# Question by question: nanobody mutants against a DUF6968 domain-containing protein

The target is a DUF6968 domain-containing protein from a Gammaproteobacteria bacterium.

Target sequence: MPTKFKDLTPELPHMDIVVAERALVAESPEGDRTPIQVRIGRPYKVAEKTWTCPLKLDGLGSVSDGLGTDSWSALTVAIGVARQQLKICVEKGARLLCRDDDSEIELDDLFPQF

Starting nanobody, with residues numbered in order along the chain: QVQLQESGGGLVQAGGSLRLSCAASERGSIILVMGWFRQGPGKEREFAAAISFLTDKTYYADSVKGRFTISRDNDKNTVYLQMNSLKPDDTAVYYCAALAYNLNSGDPDTQRQTYWGQGTQVTVSS

In silico complex, binder last:
Amino acid sequence: MPTKFKDLTPELPHMDIVVAERALVAESPEGDRTPIQVRIGRPYKVAEKTWTCPLKLDGLGSVSDGLGTDSWSALTVAIGVARQQLKICVEKGARLLCRDDDSEIELDDLFPQF
Amino acid sequence: QVQLQESGGGLVQAGGSLRLSCAASERGSIILVMGWFRQGPGKEREFAAAISFLTDKTYYADSVKGRFTISRDNDKNTVYLQMNSLKPDDTAVYYCAALAYNLNSGDPDTQRQTYWGQGTQVTVSS
Repeated sequence: MPTKFKDLTPELPHMDIVVAERALVAESPEGDRTPIQVRIGRPYKVAEKTWTCPLKLDGLGSVSDGLGTDSWSALTVAIGVARQQLKICVEKGARLLCRDDDSEIELDDLFPQF
Repeated sequence: QVQLQESGGGLVQAGGSLRLSCAASERGSIILVMGWFRQGPGKEREFAAAISFLTDKTYYADSVKGRFTISRDNDKNTVYLQMNSLKPDDTAVYYCAALAYNLNSGDPDTQRQTYWGQGTQVTVSS
């Protein structure tokens, strides 16, 4: 599809304050290790009815965001994006390890579901 | 998901005016940009006009600048295209389009998607 509309939106979100972060390693089935840093920024208002929550996913791709009609929704979407990107790594066969001690961590431990 | 409904097309003599409308209904999405593309007989679809819902900035193709005006309803996801000084070359199917942020997508590659209306015919006779 044409991407001309995408050039008309505001710049990607600015992360001036990190409110949560996690350091991991993704280990492929072949043993290749990729450092991962997930950082979630403070949500902020970008338009009258729109909030953004900055999200940086080093090792998984470019900077992303969560958009919402309030700060709660923007934050919640950003967390969901982070979970989905890590889930894709696991579905491709990667193990997620704590960077400190290489202990394996499960997706549900990172993103509790009650 | 976003659904778009165009209205206001028709037949008009050269030099005349038409006003197109497009209403968006969305579930689980935030509209970022709305606008119009057009496809003339035997031609590829081309950009005509757009408005950012975040900044209210408007954008026009050179071929329509000064003749077309895009606007939106502040309370609704609805845009209007006022087309003045119409020429036979403006004859086309006009498609409403919306760029939306999908709240239910966690994939950055698909999180922003363009949605299209069914199109409305504008015919400018000499």

Structures and binding effects alike are computed here, not measured: they are plausible predictions from a structural model that no experiment has confirmed.

1. Assuming the Leu32→Val, Leu99→Tyr mutant were built, would it beat the parent, meaning the best design so far, at binding the target? Probably not; it is predicted to fall far short. In the parent, Leu99 in CDR3 sits against the target's Phe5, while Leu32 in CDR1 only brushes the target's Leu67. With both substitutions in place, the model finds no placement it can trust, so there are no new contacts to read. Tyr is bulkier and more polar than Leu, which may suit the spot beside Phe5 poorly, but the pair cannot be separated. The parent stays.

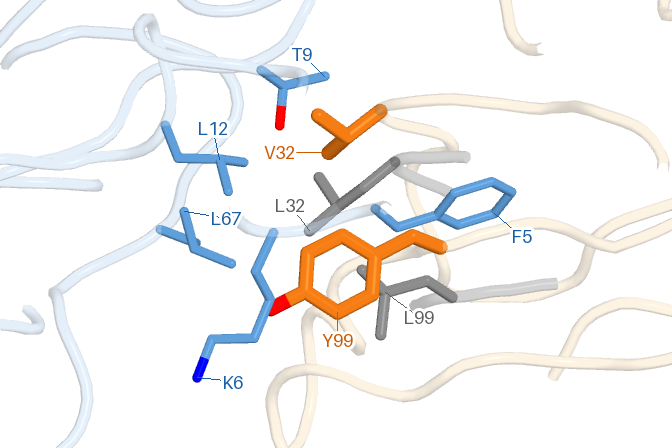
Close-up of Leu99→Tyr and Leu32→Val near the target's Phe5, Lys6, Thr9, Leu12 and Leu67, with old side chains gray, new ones orange and target residues blue. Only one of the repeated predictions is pictured each time, with dashes for its possible hydrogen bonds; only those that persist from model to model count as bonds in the text.

2. Tighter or looser binding after Arg112→Leu? Much looser, by prediction. Arg112, in CDR3, forms a salt bridge with the target's Asp65. This is a single substitution, so the predicted loss belongs to it alone, although the mutant has no reliable pose to inspect. The likely reason is charge: Leu has none to offer Asp65. The parent is unchanged.

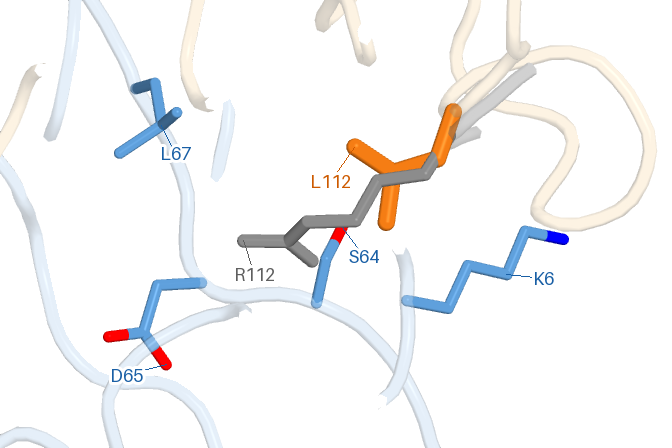
Close-up of Arg112→Leu with the target's Lys6, Ser64, Asp65 and Leu67.

3. Up, down, or flat: binding after Tyr101→Ser? Down, and steeply, in the model. The parent's Tyr101, in CDR3, lies against the target's Gly66, Leu67 and Val77, and its side chain hydrogen-bonds to the backbone of Asp65 and Leu67. The Ser mutant gives no dependable pose. Ser keeps a hydroxyl but is far smaller, so it presumably cannot cover the same surface. The parent carries on as before.

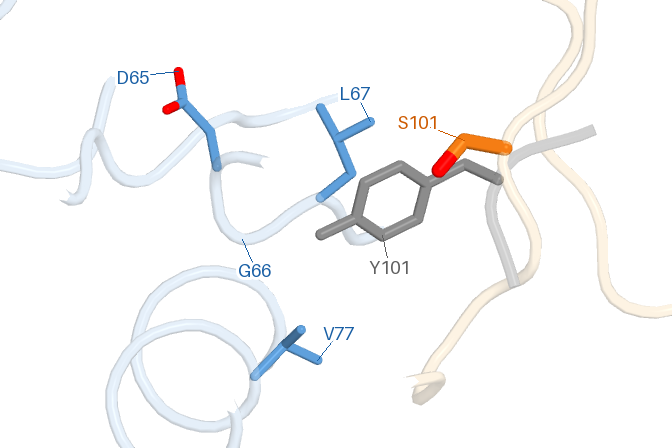
Close-up of Tyr101→Ser with the target's Asp65, Gly66, Leu67 and Val77.

4. I am working through a panel of designs and would really appreciate your view: do Leu54→Ile and Arg112→Leu together make the binder stick better to the target? No, the pair is predicted to make binding worse. Leu54, in CDR2, rests on the target's Pro10, Ala47 and Thr50, and Arg112 again holds Asp65 through its salt bridge. The mutant's own contacts cannot be read with confidence. Losing the positive charge at 112 plausibly accounts for much of the drop, since that substitution also loses alone. What Ile54 contributes stays open, and the parent is kept.

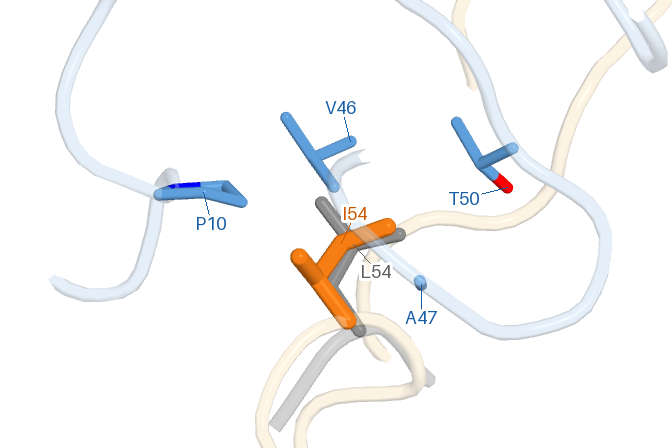
Close-up of Leu54→Ile with the target's Pro10, Val46, Ala47 and Thr50.

5. Would one anticipate the Gly106→Ile, Pro108→Glu mutant to bind the target less well than the parent? No; comparable binding is predicted. Both positions are in CDR3. Gly106 makes a backbone hydrogen bond to the target's Gln85, which Ile106 gives up while settling against Gly80, Val81 and Gln84. Pro108 lies on Ser64 and Gln85, whereas Glu108 has only faint contact with Ser62 and Gln85. Elsewhere, Tyr101 loses Gly66 and Arg112 loses its salt bridge with Asp65. The new greasy contacts may roughly offset these losses. With no predicted gain, the parent stays.

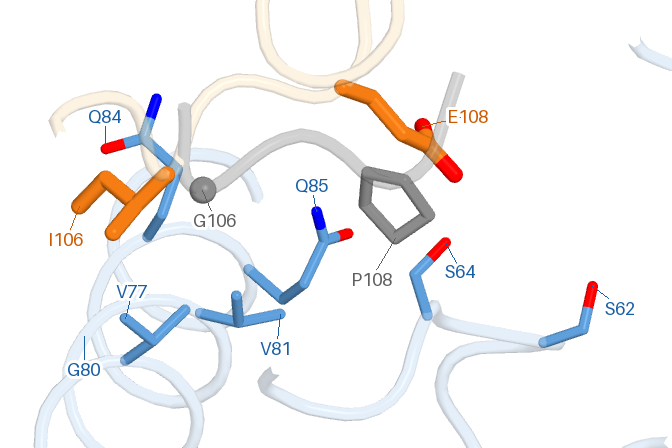
Close-up of Gly106→Ile and Pro108→Glu with the target's Ser62, Ser64, Val77, Gly80, Val81, Gln84 and Gln85.

6. Assuming the Thr114→Ile mutant were built, would it beat the parent at binding the target? Most likely, yes, by prediction. Thr114, near the end of CDR3, has no steady contact with the target, while Ile114 nestles against Phe5 and Lys6. The larger, greasier side chain probably helps by covering Phe5. As a lone substitution, it can take the credit for the predicted gain. This mutant becomes the parent, so Ile114 is carried forward.

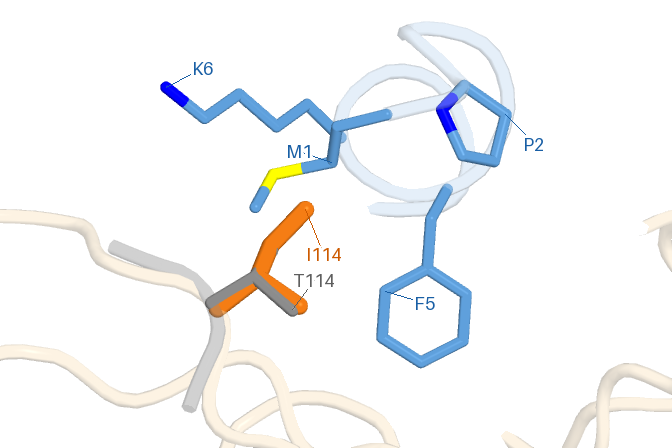
Close-up of Thr114→Ile with the target's Met1, Pro2, Phe5 and Lys6.

7. Tighter or looser binding after Tyr101→His? Looser, by a wide predicted margin. Tyr101 still covers Gly66, Leu67 and Val77 and hydrogen-bonds through its side chain to the backbone of Asp65 and Leu67. His101 yields no pose worth trusting. His is also aromatic, but it is smaller and more polar than Tyr, so a ring alone is apparently not enough here. The parent remains.

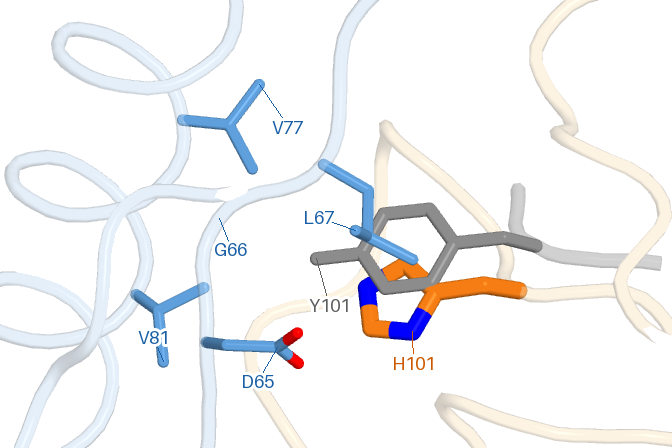
Close-up of Tyr101→His with the target's Asp65, Gly66, Leu67, Val77 and Val81.

8. Up, down, or flat: binding after Leu99→Ser and Leu103→Phe? Down, according to the model. In this parent, Leu99 touches Phe5, Lys6 and Thr9; Ser99 keeps only Phe5, probably because it is so much smaller. Leu103, also in CDR3, skims Leu67, Gly68 and Val77, and Phe103 does little more than graze Leu67 and Val77. Ile30 gains Thr50 and Thr55 gains Pro10, but Tyr101 loses Gly66 and Arg112 loses its salt bridge with Asp65. The two substitutions share the result, and the parent holds.

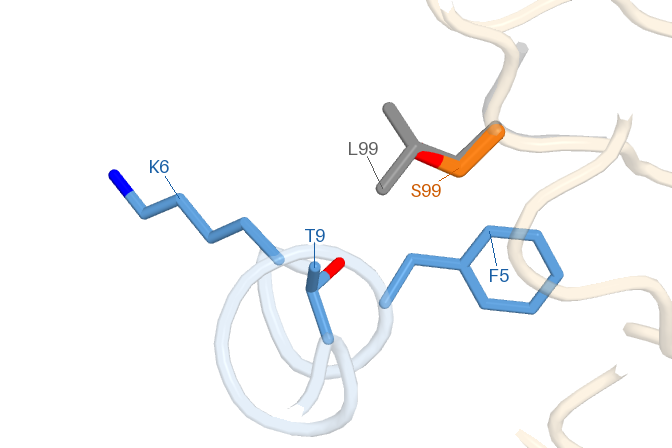
Close-up of Leu99→Ser with the target's Phe5, Lys6 and Thr9.

9. Would a mutant with Leu32→Ile and Asp107→Lys stick better to the target? No, it is predicted to bind far worse. Leu32 leans on the target's Thr9 in this parent, and Asp107, in CDR3, comes only fleetingly near Gln85. The mutant has no trustworthy pose. Ile is as greasy as Leu and similar in size, and Asp107 makes little contact, so the contacts don't explain so large a drop. The parent stays.

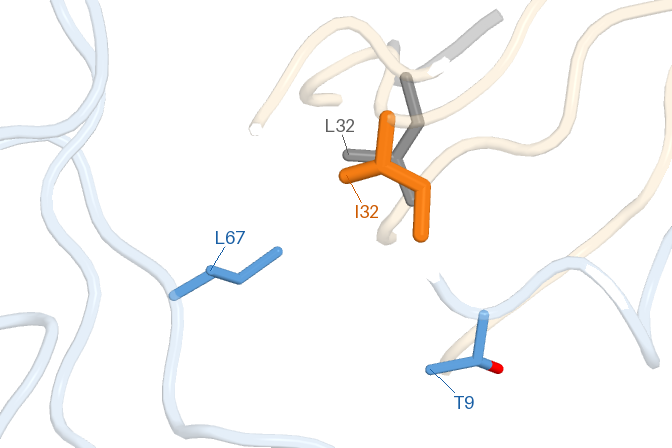
Close-up of Leu32→Ile with the target's Thr9 and Leu67.

10. Would one anticipate the Phe53→Tyr, Ile114→Leu mutant to bind the target less well than the parent? No, roughly equal binding is predicted. Position 53, in CDR2, makes only slight contact with Ala47 whether it holds Phe or Tyr. Leu114 stays on Phe5 but lets go of Lys6, while the framework residue Phe47 picks up Phe5. Leu and Ile are similar in size and greasiness, which fits an even result. The parent keeps Phe53 and Ile114.

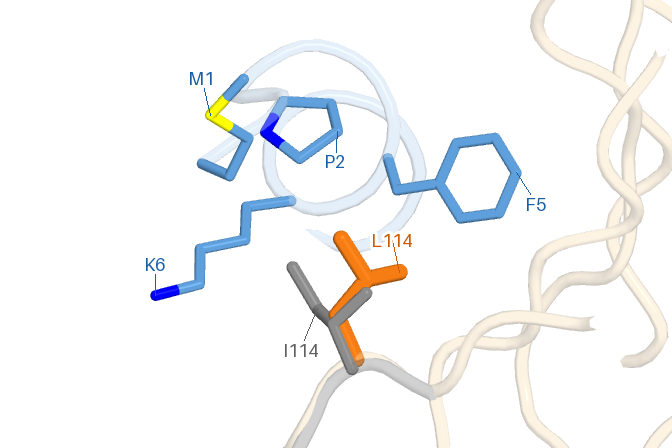
Close-up of Ile114→Leu with the target's Met1, Pro2, Phe5 and Lys6.

11. Assuming the Leu103→Ser, Pro108→Leu mutant were built, would it beat the parent at binding the target? Most likely, yes, the model predicts. Ser103 still just skims Leu67 and Val77, having lost Gly68. Pro108 rests on Val81 and Gln85, and Leu108 keeps only Gln85. The one clear gain is elsewhere: the side chain of Gln111 now hydrogen-bonds to the backbone of Asp65. That extra bond may help, but the pair can't be split. Both substitutions pass into the new parent.

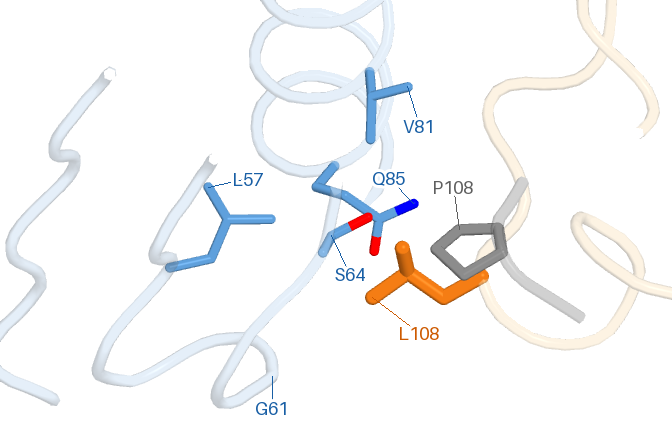
Close-up of Pro108→Leu with the target's Leu57, Gly61, Ser64, Val81 and Gln85.

12. Tighter or looser binding after Leu108→Glu and Gln113→Gly? Looser, and heavily so in the prediction. Leu108 sits on the target's Gln85, while Gln113, also in CDR3, has no lasting contact with the target. The model offers no firm pose for the mutant. Glu trades a greasy side chain for a charged one, which may suit this spot less well, though the change at 113 could matter too. The parent is retained.

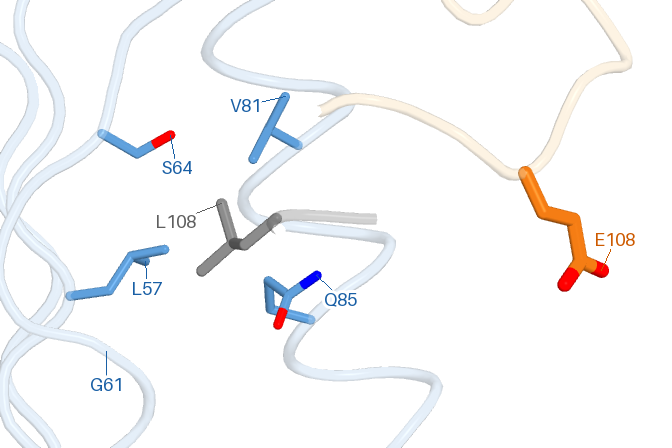
Close-up of Leu108→Glu, the mutant laid onto the earlier design's pose, with the target's Leu57, Gly61, Ser64, Val81 and Gln85.

13. Up, down, or flat: binding after Ala50→Ser and Ser103→Thr? Down, by a large predicted amount. Ala50, in CDR2, lies against the target's Phe5, and Ser103 makes only light contact with Leu67 and Val77. No reliable pose emerges for the mutant. Ser is slightly larger than Ala and adds a polar group beside greasy Phe5, a possible cause that this pairing cannot confirm. The parent is unaltered.

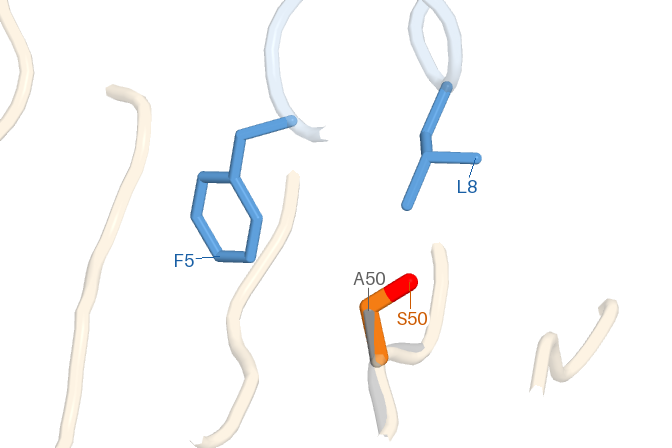
Close-up of Ala50→Ser, the mutant laid onto the earlier design's pose, with the target's Phe5 and Leu8.

14. Do Gly106→Ile and Leu108→Glu, made together, help the binder hold the target? No, they are predicted to make binding worse. Ile106 again finds Gly80, Val81 and Gln84 at the cost of Gly106's backbone hydrogen bond to Gln85, and Glu108 has no steady contact. Ile30 gains Thr50, Thr55 gains Pro10, and the side chain of Ser103 hydrogen-bonds to the backbone of Leu67. Against that, Leu54 loses Ala47, Tyr101 loses Gly66, and Gln111 loses its hydrogen bond to the backbone of Asp65. The losses seem to outweigh the gains, so the parent stands.

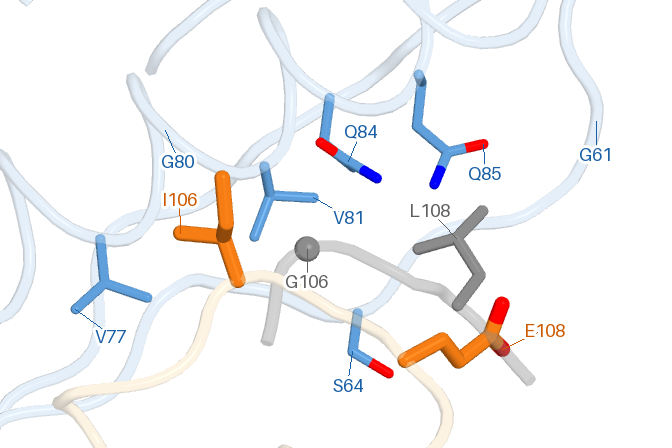
Close-up of Gly106→Ile and Leu108→Glu with the target's Gly61, Ser64, Val77, Gly80, Val81, Gln84 and Gln85.

15. Would one anticipate the Leu54→Gln mutant to bind the target less well than the parent? Yes, the model predicts far weaker binding. Leu54 covers Pro10, Ala47 and Thr50, and the Gln54 mutant has no pose to rely on. Gln is close to Leu in size but polar, so greasiness is probably what this patch asks for. The substitution is alone, so the predicted loss is its own. The parent keeps Leu54.

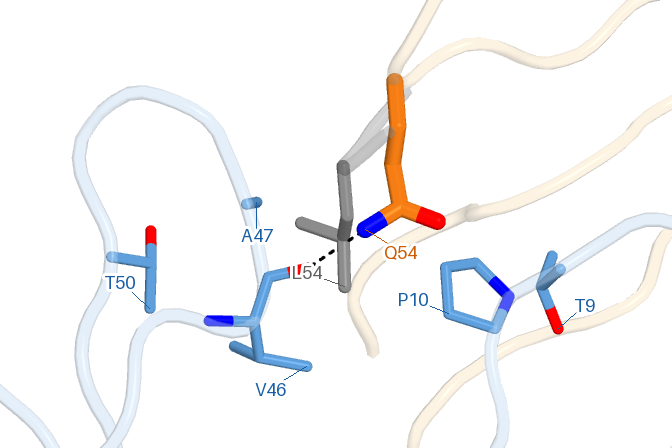
Close-up of Leu54→Gln with the target's Thr9, Pro10, Val46, Ala47 and Thr50.

16. Assuming the Ala50→Val, Ser103→Leu mutant were built, would it beat the parent at binding the target? Probably not; it is expected to fall short. Val50 keeps Phe5 and adds Leu8, yet Ile114 loses Lys6, and Leu103 has only a light touch on Leu67. Val's extra bulk may crowd its surroundings, but the contacts don't settle it, nor do they separate the two substitutions. The parent is kept.

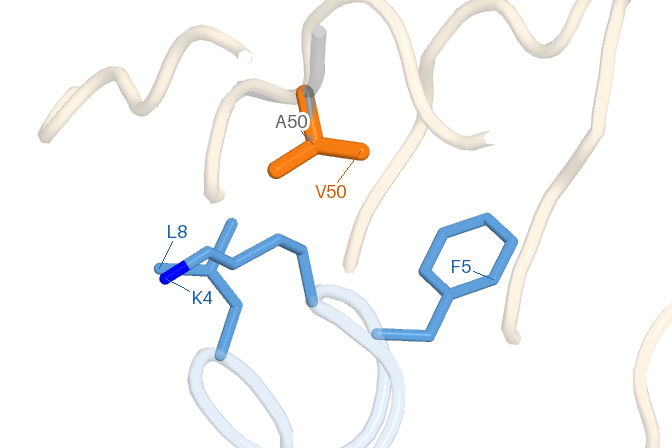
Close-up of Ala50→Val with the target's Lys4, Phe5 and Leu8.

17. Tighter or looser binding after Leu32→Gln and Ile114→Met? Much looser, the model predicts. The binder shifts on the target. Gln32's side chain hydrogen-bonds to the backbone of Val46, replacing Leu32's contact with Thr9, and Met114 holds Phe5 but not Pro2 or Lys6. Phe47 gains Phe5, and Arg112 gains Lys6 and a hydrogen bond to Thr9. Meanwhile Ile30 loses Gly68, Leu99 loses Thr9, and Tyr101 loses its hydrogen bond to the backbone of Asp65. The new polar contacts apparently don't make up for the displaced ones. The parent continues.

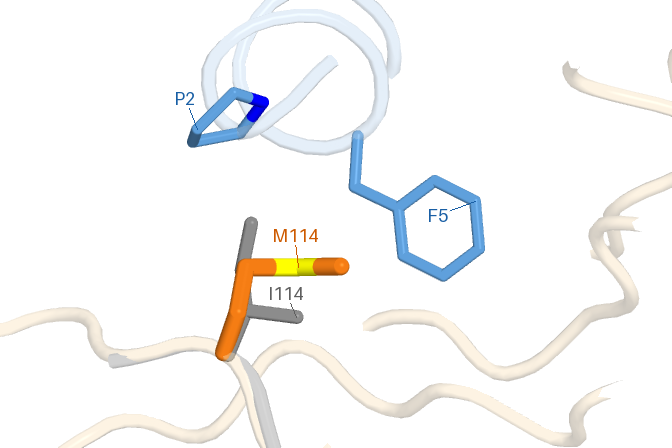
Close-up of Ile114→Met, the old binder laid onto the new pose, with the target's Pro2 and Phe5.

18. Up, down, or flat: binding after Leu54→Met and Gln111→Lys? Down, again by a large predicted margin. Met54 lies on Thr9, Pro10 and Val46, no longer reaching Ala47 or Thr50. Lys111 forms a salt bridge with Asp65, where Gln111 had hydrogen-bonded to Ser64 and to Asp65's backbone. The pose shifts: Ile30 trades Gly68 for Thr50, Leu99 loses Thr9, and Tyr101 swaps its hydrogen bond to the backbone of Asp65 for one to Thr52, also meeting Leu12. A new salt bridge seems poor compensation for a displaced Tyr101. The parent survives.

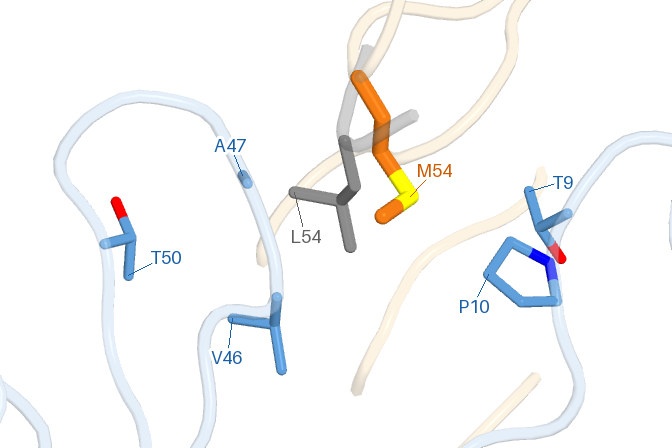
Close-up of Leu54→Met with the target's Thr9, Pro10, Val46, Ala47 and Thr50.

19. Would swapping Leu54→Ile and Ser103→Met together improve the binder's hold on the target? Yes, it is predicted to improve binding. Ile54 keeps Pro10, Ala47 and Thr50 and adds Val46. Met103 settles firmly on Leu67 and Val77, which Ser103 only skimmed, and Ile30 gains Thr50. The costs are Leu32's contact with Thr9 and Gln111's hydrogen bond to the backbone of Asp65. Met's longer, greasier side chain plausibly helps against Leu67 and Val77, though the credit belongs to the pair. Both substitutions are carried forward.

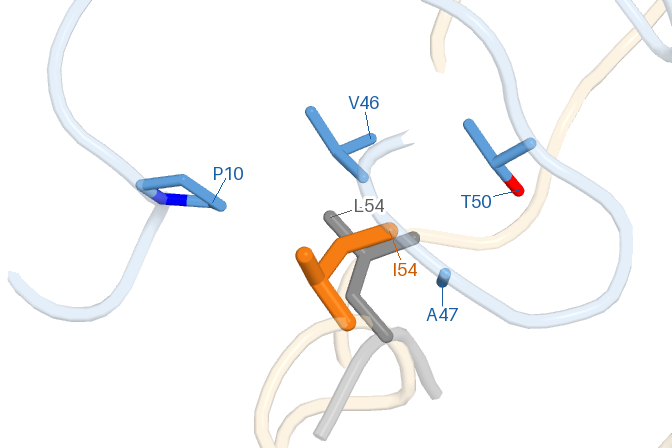
Close-up of Leu54→Ile with the target's Pro10, Val46, Ala47 and Thr50.

This last mutant is the overall best, predicted to bind far better than the starting nanobody. It differs by Leu54→Ile, Leu103→Met, Pro108→Leu and Thr114→Ile.

Final nanobody: QVQLQESGGGLVQAGGSLRLSCAASERGSIILVMGWFRQGPGKEREFAAAISFITDKTYYADSVKGRFTISRDNDKNTVYLQMNSLKPDDTAVYYCAALAYNMNSGDLDTQRQIYWGQGTQVTVSS

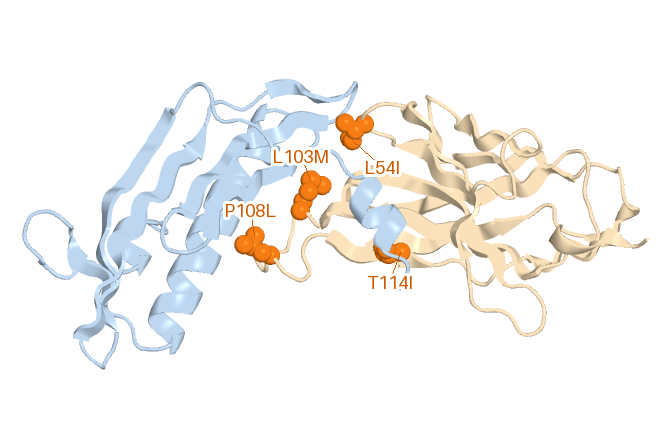
The whole final complex, target pale blue and binder pale orange, with the side chains that differ from the start as orange spheres.

What does this target want from a binder? The predictions favor two anchors in CDR3. Position 101 wants Tyr, which covers Gly66, Leu67 and Val77 while its side chain bonds to the backbone of Asp65 and Leu67; Ser and His are each predicted to lose badly on their own. Position 112 wants the positive charge of Arg opposite Asp65, and Leu there is best avoided.

Around them, the predictions favor greasy side chains. Position 54 suits Leu or Ile against Pro10, Ala47 and Thr50, and polar Gln is strongly disfavored. Position 114 gains from Ile against Phe5, with Leu looking about as good in a paired test. Met at 103 and Leu at 108 both arrive in winning pairs, so their separate worth is less certain.

Other lessons are more tentative, because the substitutions came in pairs. No replacement tried for Leu32, Ala50 or Leu99 is predicted to help, so keeping them is the safer choice. Ile at 106 gains contacts but loses a backbone hydrogen bond to Gln85, and never comes out ahead. Glu at 108 never does either. New contacts alone are a poor guide: several mutants gain some and are still predicted to fall behind.